# Designing a nanobody against tubulin-specific chaperone A

The target was tubulin-specific chaperone A from a yeast of the family Debaryomycetaceae, a protein that assists tubulin folding. The site was a helical surface where charged side chains mingled with leucine, valine and methionine.

Target sequence: MGPSPLQIKVNALKRLIKEEKLSKQEVAEQEQHINQMKANNADEYELKKQIQVLEESQRMVPEVTKKVAEYRQALKEFLDSYKGDEDVTEAKELL

Starting nanobody (VHH): EVQLVESGGGLVQTGGSLRLSCTASGSISSFFRMGWYRQVPGTQYELVAGISRNGYTYYEDSVKGRFTISRDNAKNTLYLQMNSLKPEDTGMYYCAGFPPVLSEDSWGQGTQVTVSS

Structure prediction before any mutation:
């Protein structure tokens, strides 16, 4: 028997929260890498390329955050009309 | 909609190796991140390995050093090389792609990996 509709929404939101954290971690690691390149007097062209990579990653963070918010709202609406007997404690903790 | 199809799963003994493939119906370079997830029945999906469009990779601690994620944009294919397999690696493995805009993620239907002791 597959997961219930409640479990599907909970699992999807938990996955997206993880993706949001990973996206932020990627930005932080790229910033540190760029700082190391500057400290080592890296070539200007190579540094500019890495800054462009950082900027792309920075733009994606709000997109992932928006997706998390969308799925969190969907879970909230699902719970507002939920009439089943499953334990909703974990789902409510994600709101 | 980009469709993803996994292959390469199977039964292997502890210590063995498998290479999973995920072939896309369209360009994989359009995904911000692609990854391999696994699920043991009754549990959550676990991100095993991921690769961003810029080549940044992520590995779950339990697979670090044993698994390698890679991609071939020309073949629109994502790979997972799995070495030194353990019974704990048993599960259904899914390929997923996450686009940069607010749209639904692309997921494959999964390929079973079973590691016998």
């Amino acid at each position: 028997m597959g997961p219930s509709p409640l479990q599907i929404k909970v699992n999807a939101l938990k996955r997206l929260i993880k993706e949001e954290k990973l996206s932020k971690q990627e930005v932080a690691e790229q910033e540190q890498h760029i700082n190391q390149m500057k400290a080592n007097n890296a070539d200007e062209y190579e540094l500019k390329k890495q800054i462009q990579v950082l900027e792309e990653s920075q733009r994606m963070v709000p997109e992932v955050t928006k997706k998390v918010a969308e799925y969190r709202q969907a879970l909230k609406e699902f719970l507002d009309s939920y009439k089943g007997d499953e334990d909703v404690t974990e789902a409510k903790e994600l709101l | 909609e980009v469709q993803l199809v996994e292959s390469g799963g199977g039964l292997v003994q502890t210590g063995g190796s498998l290479r999973l493939s995920c072939t896309a119906s369209g360009s994989i370079s359009s995904f911000f991140r692609m990854g391999w997830y696994r699920q043991v029945p009754g549990t959550q999906y676990e991100l095993v390995a991921g690769i961003s469009r810029n080549g940044y990779t992520y590995y779950e601690d339990s697979v670090k050093g044993r698994f390698t994620i890679s991609r071939d944009n020309a073949k629109n294919t994502l790979y997972l090389q799995m070495n030194s397999l353990k019974p704990e690696d048993t599960g259904m493995y899914y390929c997923a792609g996450f686009p940069p805009v607010l749209s639904e993620d692309s997921w494959g239907q999964g390929t079973q990996v079973t590691v016998s002791s």

Numbering runs sequentially along each chain, without an antibody numbering scheme. All structures and binding effects described here were computed, not measured. Each candidate was compared with the parent, the best design up to that point. Mutations were always in the binder, whose three variable loops are called CDR1, CDR2 and CDR3.

## Y58F

In CDR2, Y58 lay against target K18 and L22. Replacing it with phenylalanine was computed to be unfavorable, and the candidate could not be docked with confidence. Only a hydroxyl had been removed, so that group may have mattered, although the starting contacts did not show why.

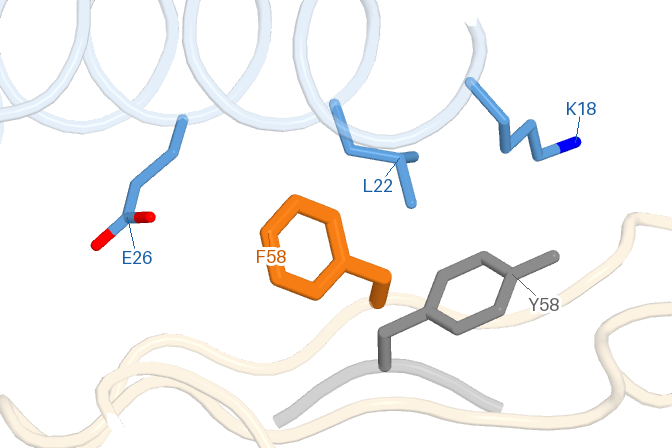
Y58F beside target K18, L22 and E26, with the old side chain gray, the new one orange and target residues blue. Dashes in these pictures mark polar contacts in a single prediction; some don't hold up in repeat predictions, and the text doesn't count them.

## L102F

L102, in CDR3, only grazed target K66 and E70. With phenylalanine there, predicted affinity was essentially unchanged, and the parent was kept. The ring merely brushed target K67, suggesting that extra bulk found little to grip in this pose.

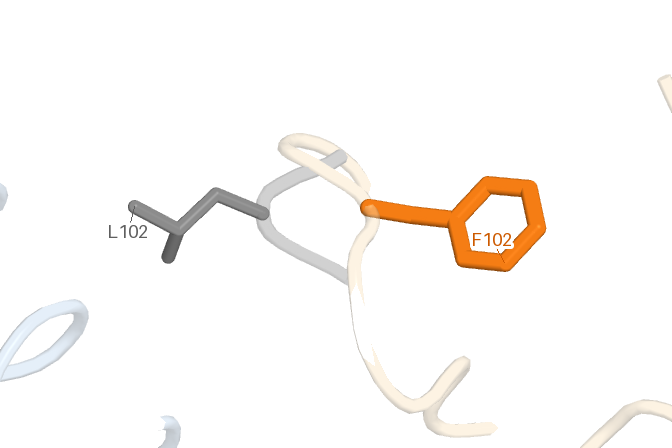
L102F, with the old binder laid onto the new pose and no target residue close enough to draw.

## D105H

The CDR3 residue D105 formed salt bridges with target R15 and K67. The histidine candidate was predicted to bind much more tightly and became the parent.

H105 itself made only glancing contact with target I8, but the pose shifted. Binder F32 gained target S57, while binder R33 met target L22 and hydrogen-bonded to S23. Giving up the salt bridges may have freed the nanobody to settle more favorably elsewhere.

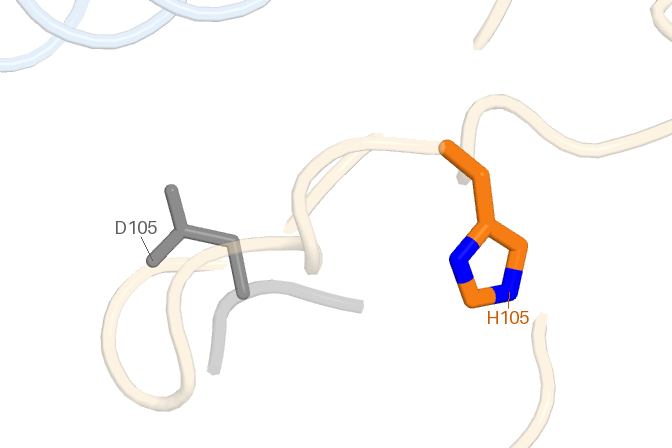
D105H, with the old binder overlaid on the new pose and no target residue near enough to show.

## R53A and V101I

R53 in CDR2 formed a salt bridge with target E56, whereas V101 in CDR3 had no lasting contact. Changing them to alanine and isoleucine greatly decreased predicted affinity. Neither new residue engaged the target consistently. The lost charge pair was a plausible cause, but the two mutations were not tested separately.

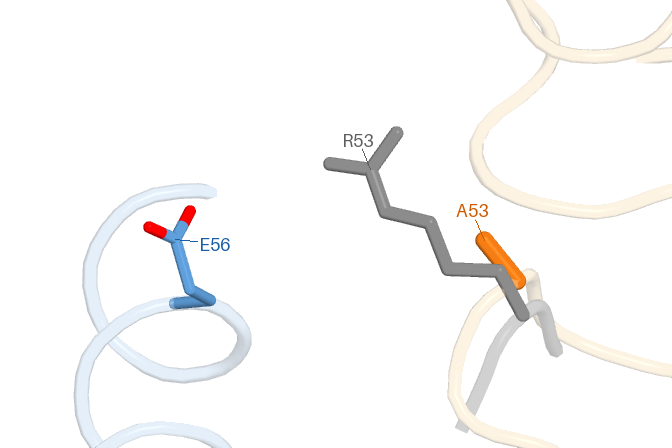
R53A shown with target E56.

## F98I

F98 in CDR3 rested against target L16, E19 and V64. Isoleucine at this position was expected to hurt binding. It contacted target R15 and E19 but missed L16 and V64, and binder R33 lost its hydrogen bond to target S23. A side chain that branches close to the backbone may have been poorly shaped to reach the hydrophobic patch.

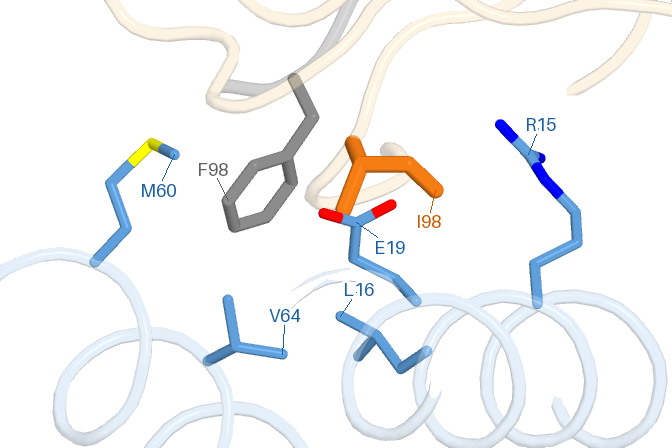
F98I among target R15, L16, E19, M60 and V64.

## N54G

N54 in CDR2 hydrogen-bonded to target E26 and S57 and leaned on V53. Glycine was computed to be about neutral, so the parent stayed. G54 scarcely reached target V53, but binder P100 gained contact with target M60, and binder H105 hydrogen-bonded to target E19. The asparagine's bonds appeared dispensable, perhaps because such gains offset them.

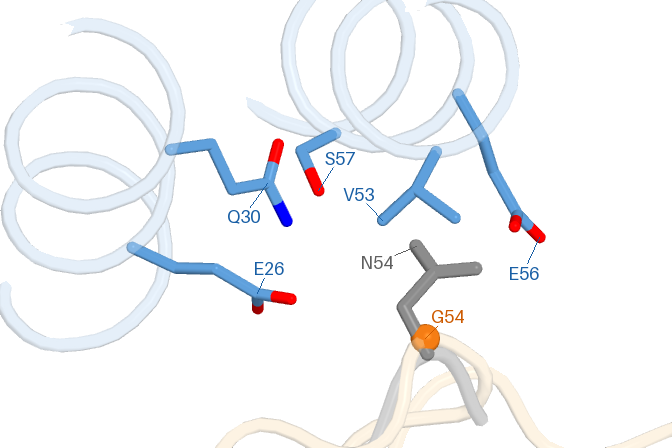
N54G with target E26, Q30, V53, E56 and S57.

## F32L and Y58I

F32 in CDR1 covered target S57 and M60. Y58 lay along target K18 and L22, and in this parent also hydrogen-bonded to K18. With leucine and isoleucine in their places, the candidate was predicted to bind far more weakly, and no reliable pose emerged. Losing aromatic surface may have been costly, though neither mutation could be blamed alone.

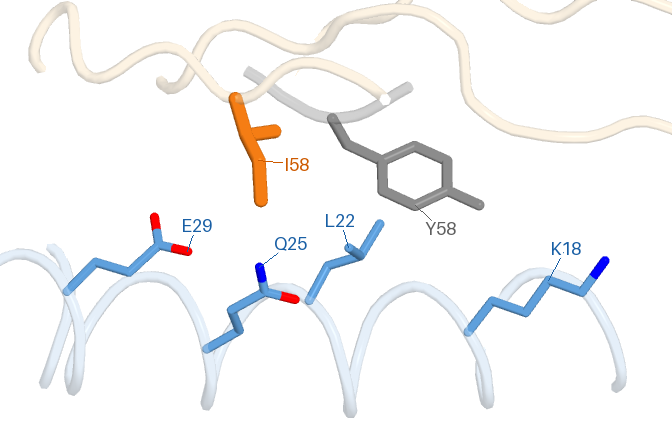
Y58I near target K18, L22, Q25 and E29.

## S52P and Y58K

This candidate replaced S52 in CDR2, a hydrogen-bond partner of target E26, with proline, and Y58, the partner of target K18 and L22, with lysine. The pair was computed to be strongly unfavorable, leaving the binder's placement uncertain. Proline has no hydroxyl and constrains the backbone, while lysine would bring a positive charge near target K18. Either could have contributed.

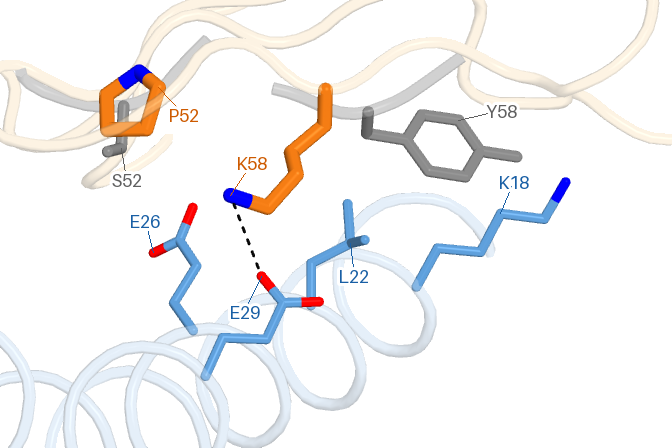
Y58K and S52P with target K18, L22, E26 and E29.

## Y56F and P100L

Y56 in CDR2 lay across target E26, E29 and Q30, while P100 in CDR3 had no persistent contact. Predicted affinity increased with phenylalanine and leucine at these positions, and both mutations were carried into a new parent.

The pose moved, placing F56 over target Q25, E26 and E29, with L100 just reaching M60. Binder L102 now nestled against target E63 and V64. Binder F32 traded target S57 for S23, and binder R33 lost its bonds to target S23 and E26. Improved nonpolar packing may have outweighed those losses, but the credit belonged to the pair.

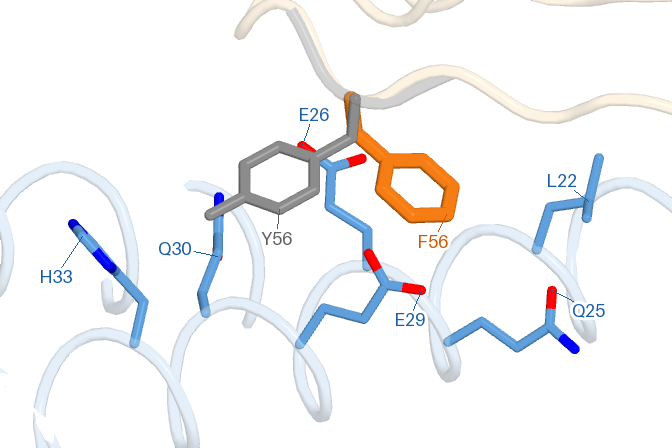
Y56F beside target L22, Q25, E26, E29, Q30 and H33.

## N54K

In this parent, N54 touched target V53 and hydrogen-bonded to S57. Lysine was expected to hurt binding severely. It kept the V53 contact and exchanged the hydrogen bond for a salt bridge with target E56, so the contacts alone did not explain the drop. Since glycine had been tolerated, the added length or charge was a likelier problem than the missing bond.

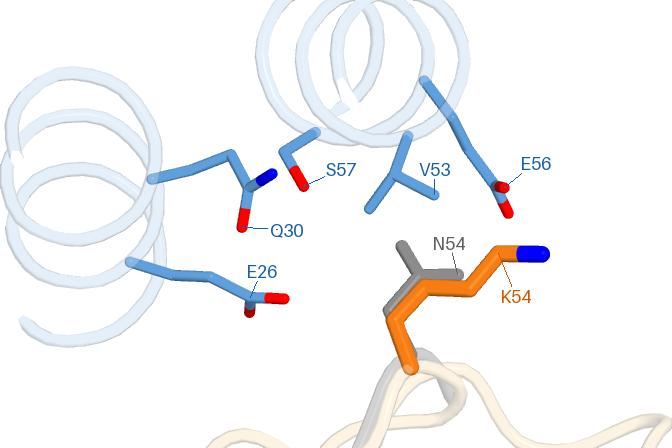
N54K with target E26, Q30, V53, E56 and S57.

## R33F

R33 in CDR1 formed a salt bridge with target E19 and lay against L22. Substituting phenylalanine sharply decreased predicted affinity, and no dependable pose was found. Arginine offers both a nonpolar stem and a charged tip. A rigid, uncharged ring probably could not serve the leucine and the glutamate together.

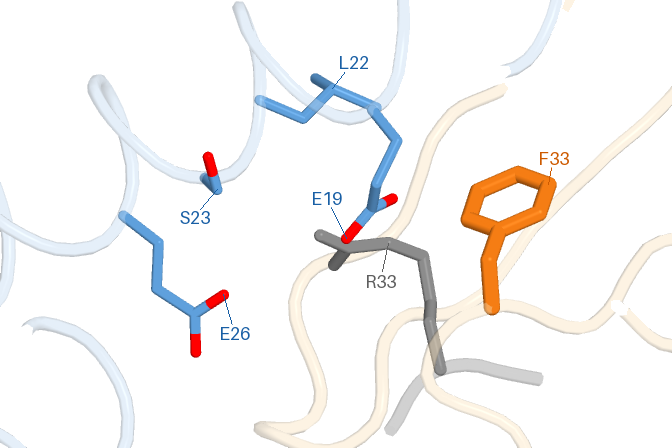
R33F near target E19, L22, S23 and E26.

## F56R and E104D

F56 covered target Q25, E26 and E29, and E104 in CDR3 skimmed target Y71. The candidate carrying arginine and aspartate was predicted to bind much more weakly.

In a shifted pose, R56 formed a salt bridge with target E29 and a hydrogen bond to Q30, while D104 grazed target I8 and R15. Binder N54 and H105 lost their hydrogen bonds to target S57 and E19, respectively. The new polar contacts apparently did not compensate, though the cost could not be divided between the mutations.

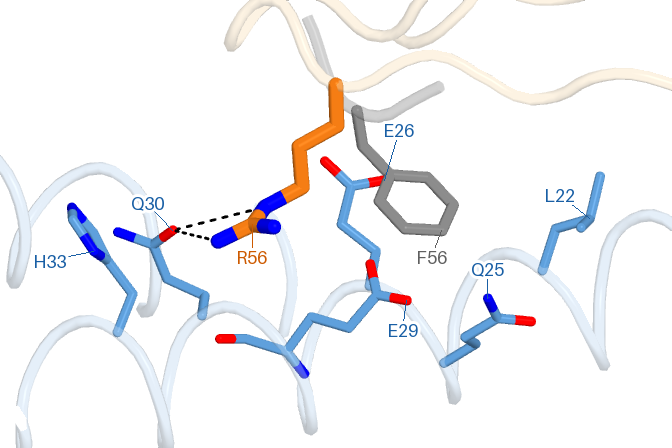
F56R with target L22, Q25, E26, E29, Q30 and H33.

## F98L

F98 now contacted target L16 and E19. Leucine left predicted affinity about where it was and was not adopted. Unlike isoleucine earlier, it preserved both contacts. Like phenylalanine, leucine branches farther from the backbone, so shape and reach seemed more important here than aromaticity.

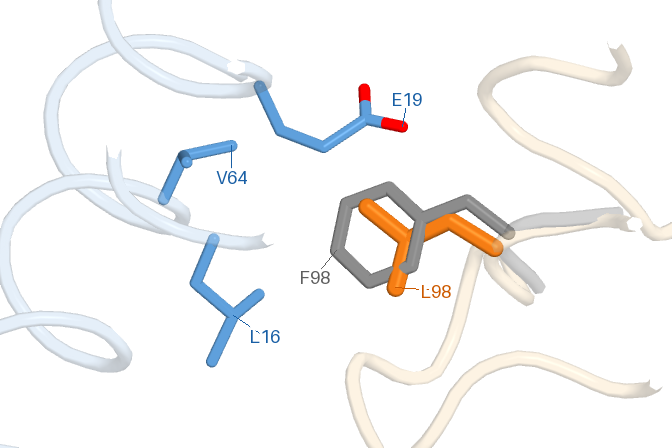
F98L beside target L16, E19 and V64.

## F56V

Valine replaced the ring that spanned target Q25, E26 and E29. This mutation was computed to be highly unfavorable. V56 retained only E26, the pose shifted, and binder L102 came away from target E63 and V64. A broad, flat side chain probably covered this stretch of helix in a way that a small one could not.

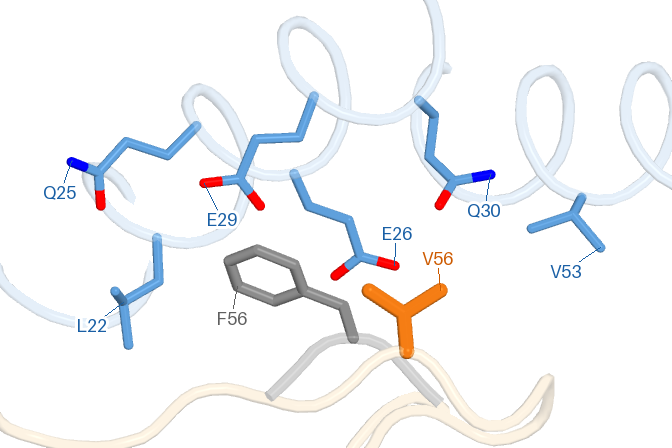
F56V with target L22, Q25, E26, E29, Q30 and V53.

## S52T and Y58K

S52, hydrogen-bonded to target E26, became threonine, and Y58, which engaged target K18 and L22, became lysine. Predicted affinity fell steeply, and the complex could not be modelled confidently. Threonine kept a hydroxyl, yet fared poorly like the proline pairing. That cast suspicion on the shared Y58K without clearing either mutation at position 52.

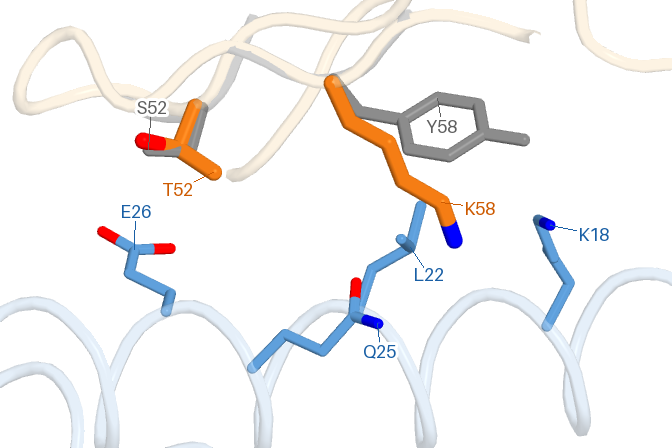
Y58K and S52T, laid onto the parent's pose, with target K18, L22, Q25 and E26.

## R33F and Y58F

Phenylalanine replaced both R33, the partner of target E19 and L22, and Y58, the partner of target K18 and L22. The combination was expected to hurt greatly, and it yielded no trustworthy pose. Each mutation had been unfavorable alone, and together they removed the polar groups that probably anchored the binder on either side of target L22.

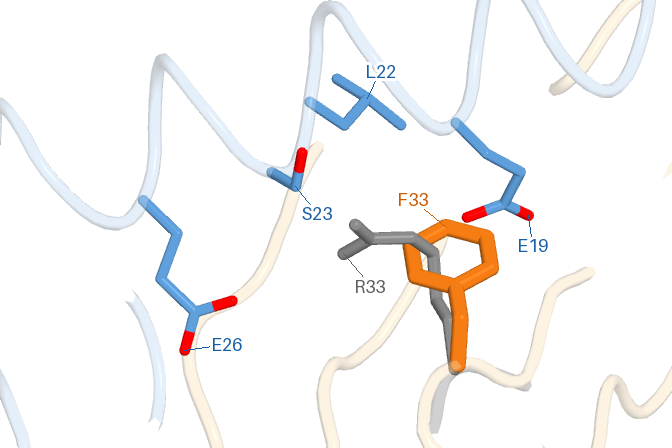
R33F, laid onto the parent's pose, with target E19, L22, S23 and E26.

## L102I and H105K

L102 sat against target E63 and V64, while H105 both touched and hydrogen-bonded to target E19. With isoleucine and lysine, the candidate was predicted to bind more weakly. I102 moved to target L16 and Y71, making a backbone hydrogen bond to the latter, and K105 found no stable partner. Losing the original CDR3 contacts may explain the result, but neither mutation was isolated.

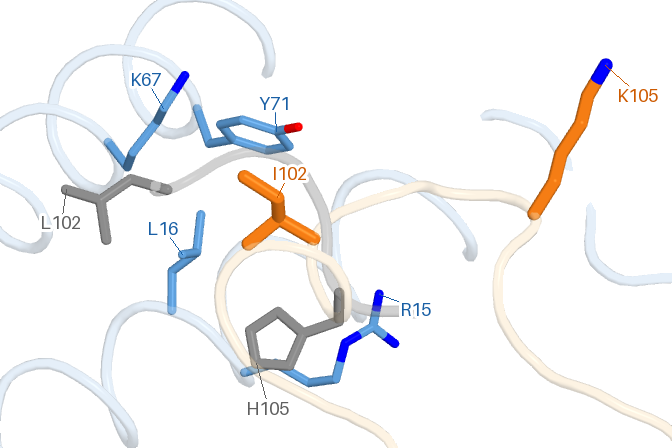
L102I and H105K, with the old binder laid onto the new pose, near target R15, L16, K67 and Y71.

## L100R

L100 made only light contact with target M60. Arginine there decreased predicted affinity. It held no consistent contact, while binder Q44 lost its hydrogen bond to target K14 and binder L102 left target E63. Because proline had also lacked a contact, the charged side chain may have acted indirectly, by unsettling the loop.

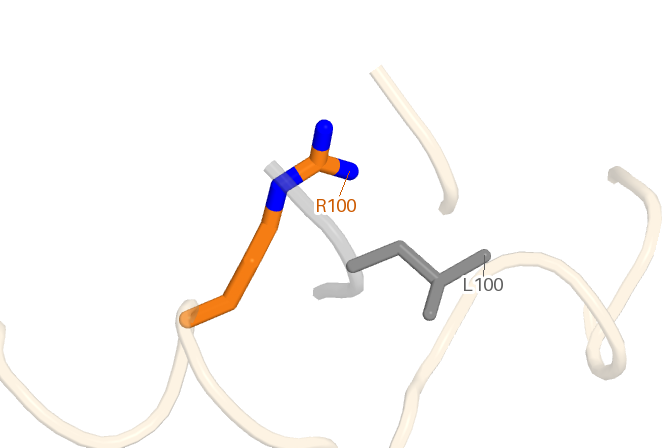
L100R, with the old binder overlaid on the new pose and no target residue within drawing range.

## The final design

The best design overall carried Y56F, P100L and D105H. It was predicted to bind much more tightly than the starting nanobody, with moderate confidence in the modelled interface.

Final sequence: EVQLVESGGGLVQTGGSLRLSCTASGSISSFFRMGWYRQVPGTQYELVAGISRNGFTYYEDSVKGRFTISRDNAKNTLYLQMNSLKPEDTGMYYCAGFPLVLSEHSWGQGTQVTVSS

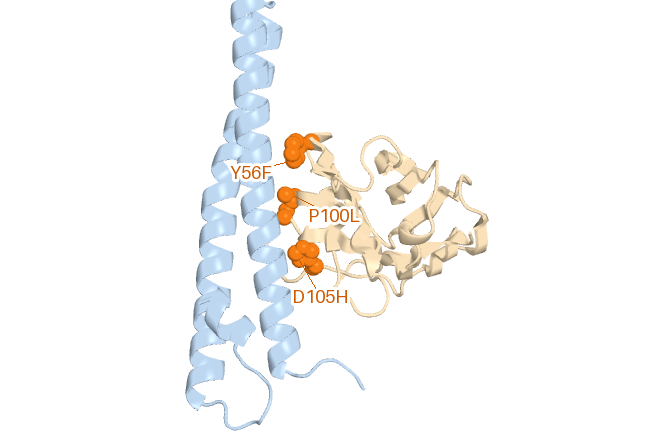
The final complex, with the target pale blue, the binder pale orange and the side chains that differ from the start as orange spheres.

## What the target wants from a binder

The predictions favored arginine at binder position 33, reaching target E19 and L22, and tyrosine at 58, engaging target K18 and L22. Position 56 suited an aromatic ring across target Q25, E26 and E29. In CDR3, they favored phenylalanine or leucine at 98 against target L16, leucine over arginine at 100, and histidine over aspartate at 105, near target E19.

Binder F32 against target S23 and M60, S52 bonded to target E26, and L102 against target E63 and V64 also carried the interface. The case for keeping these, and binder R53, rested on paired mutations. Framework residues Y37 and W107 met target R15, and Q44 bonded to target K14, but they were never varied.

The predictions argued against replacing binder R33 or Y58, and against lysine at 54, valine at 56 or isoleucine at 98. Above all, they favored side chains that fitted the helical surface over charges added simply to pair with its glutamates.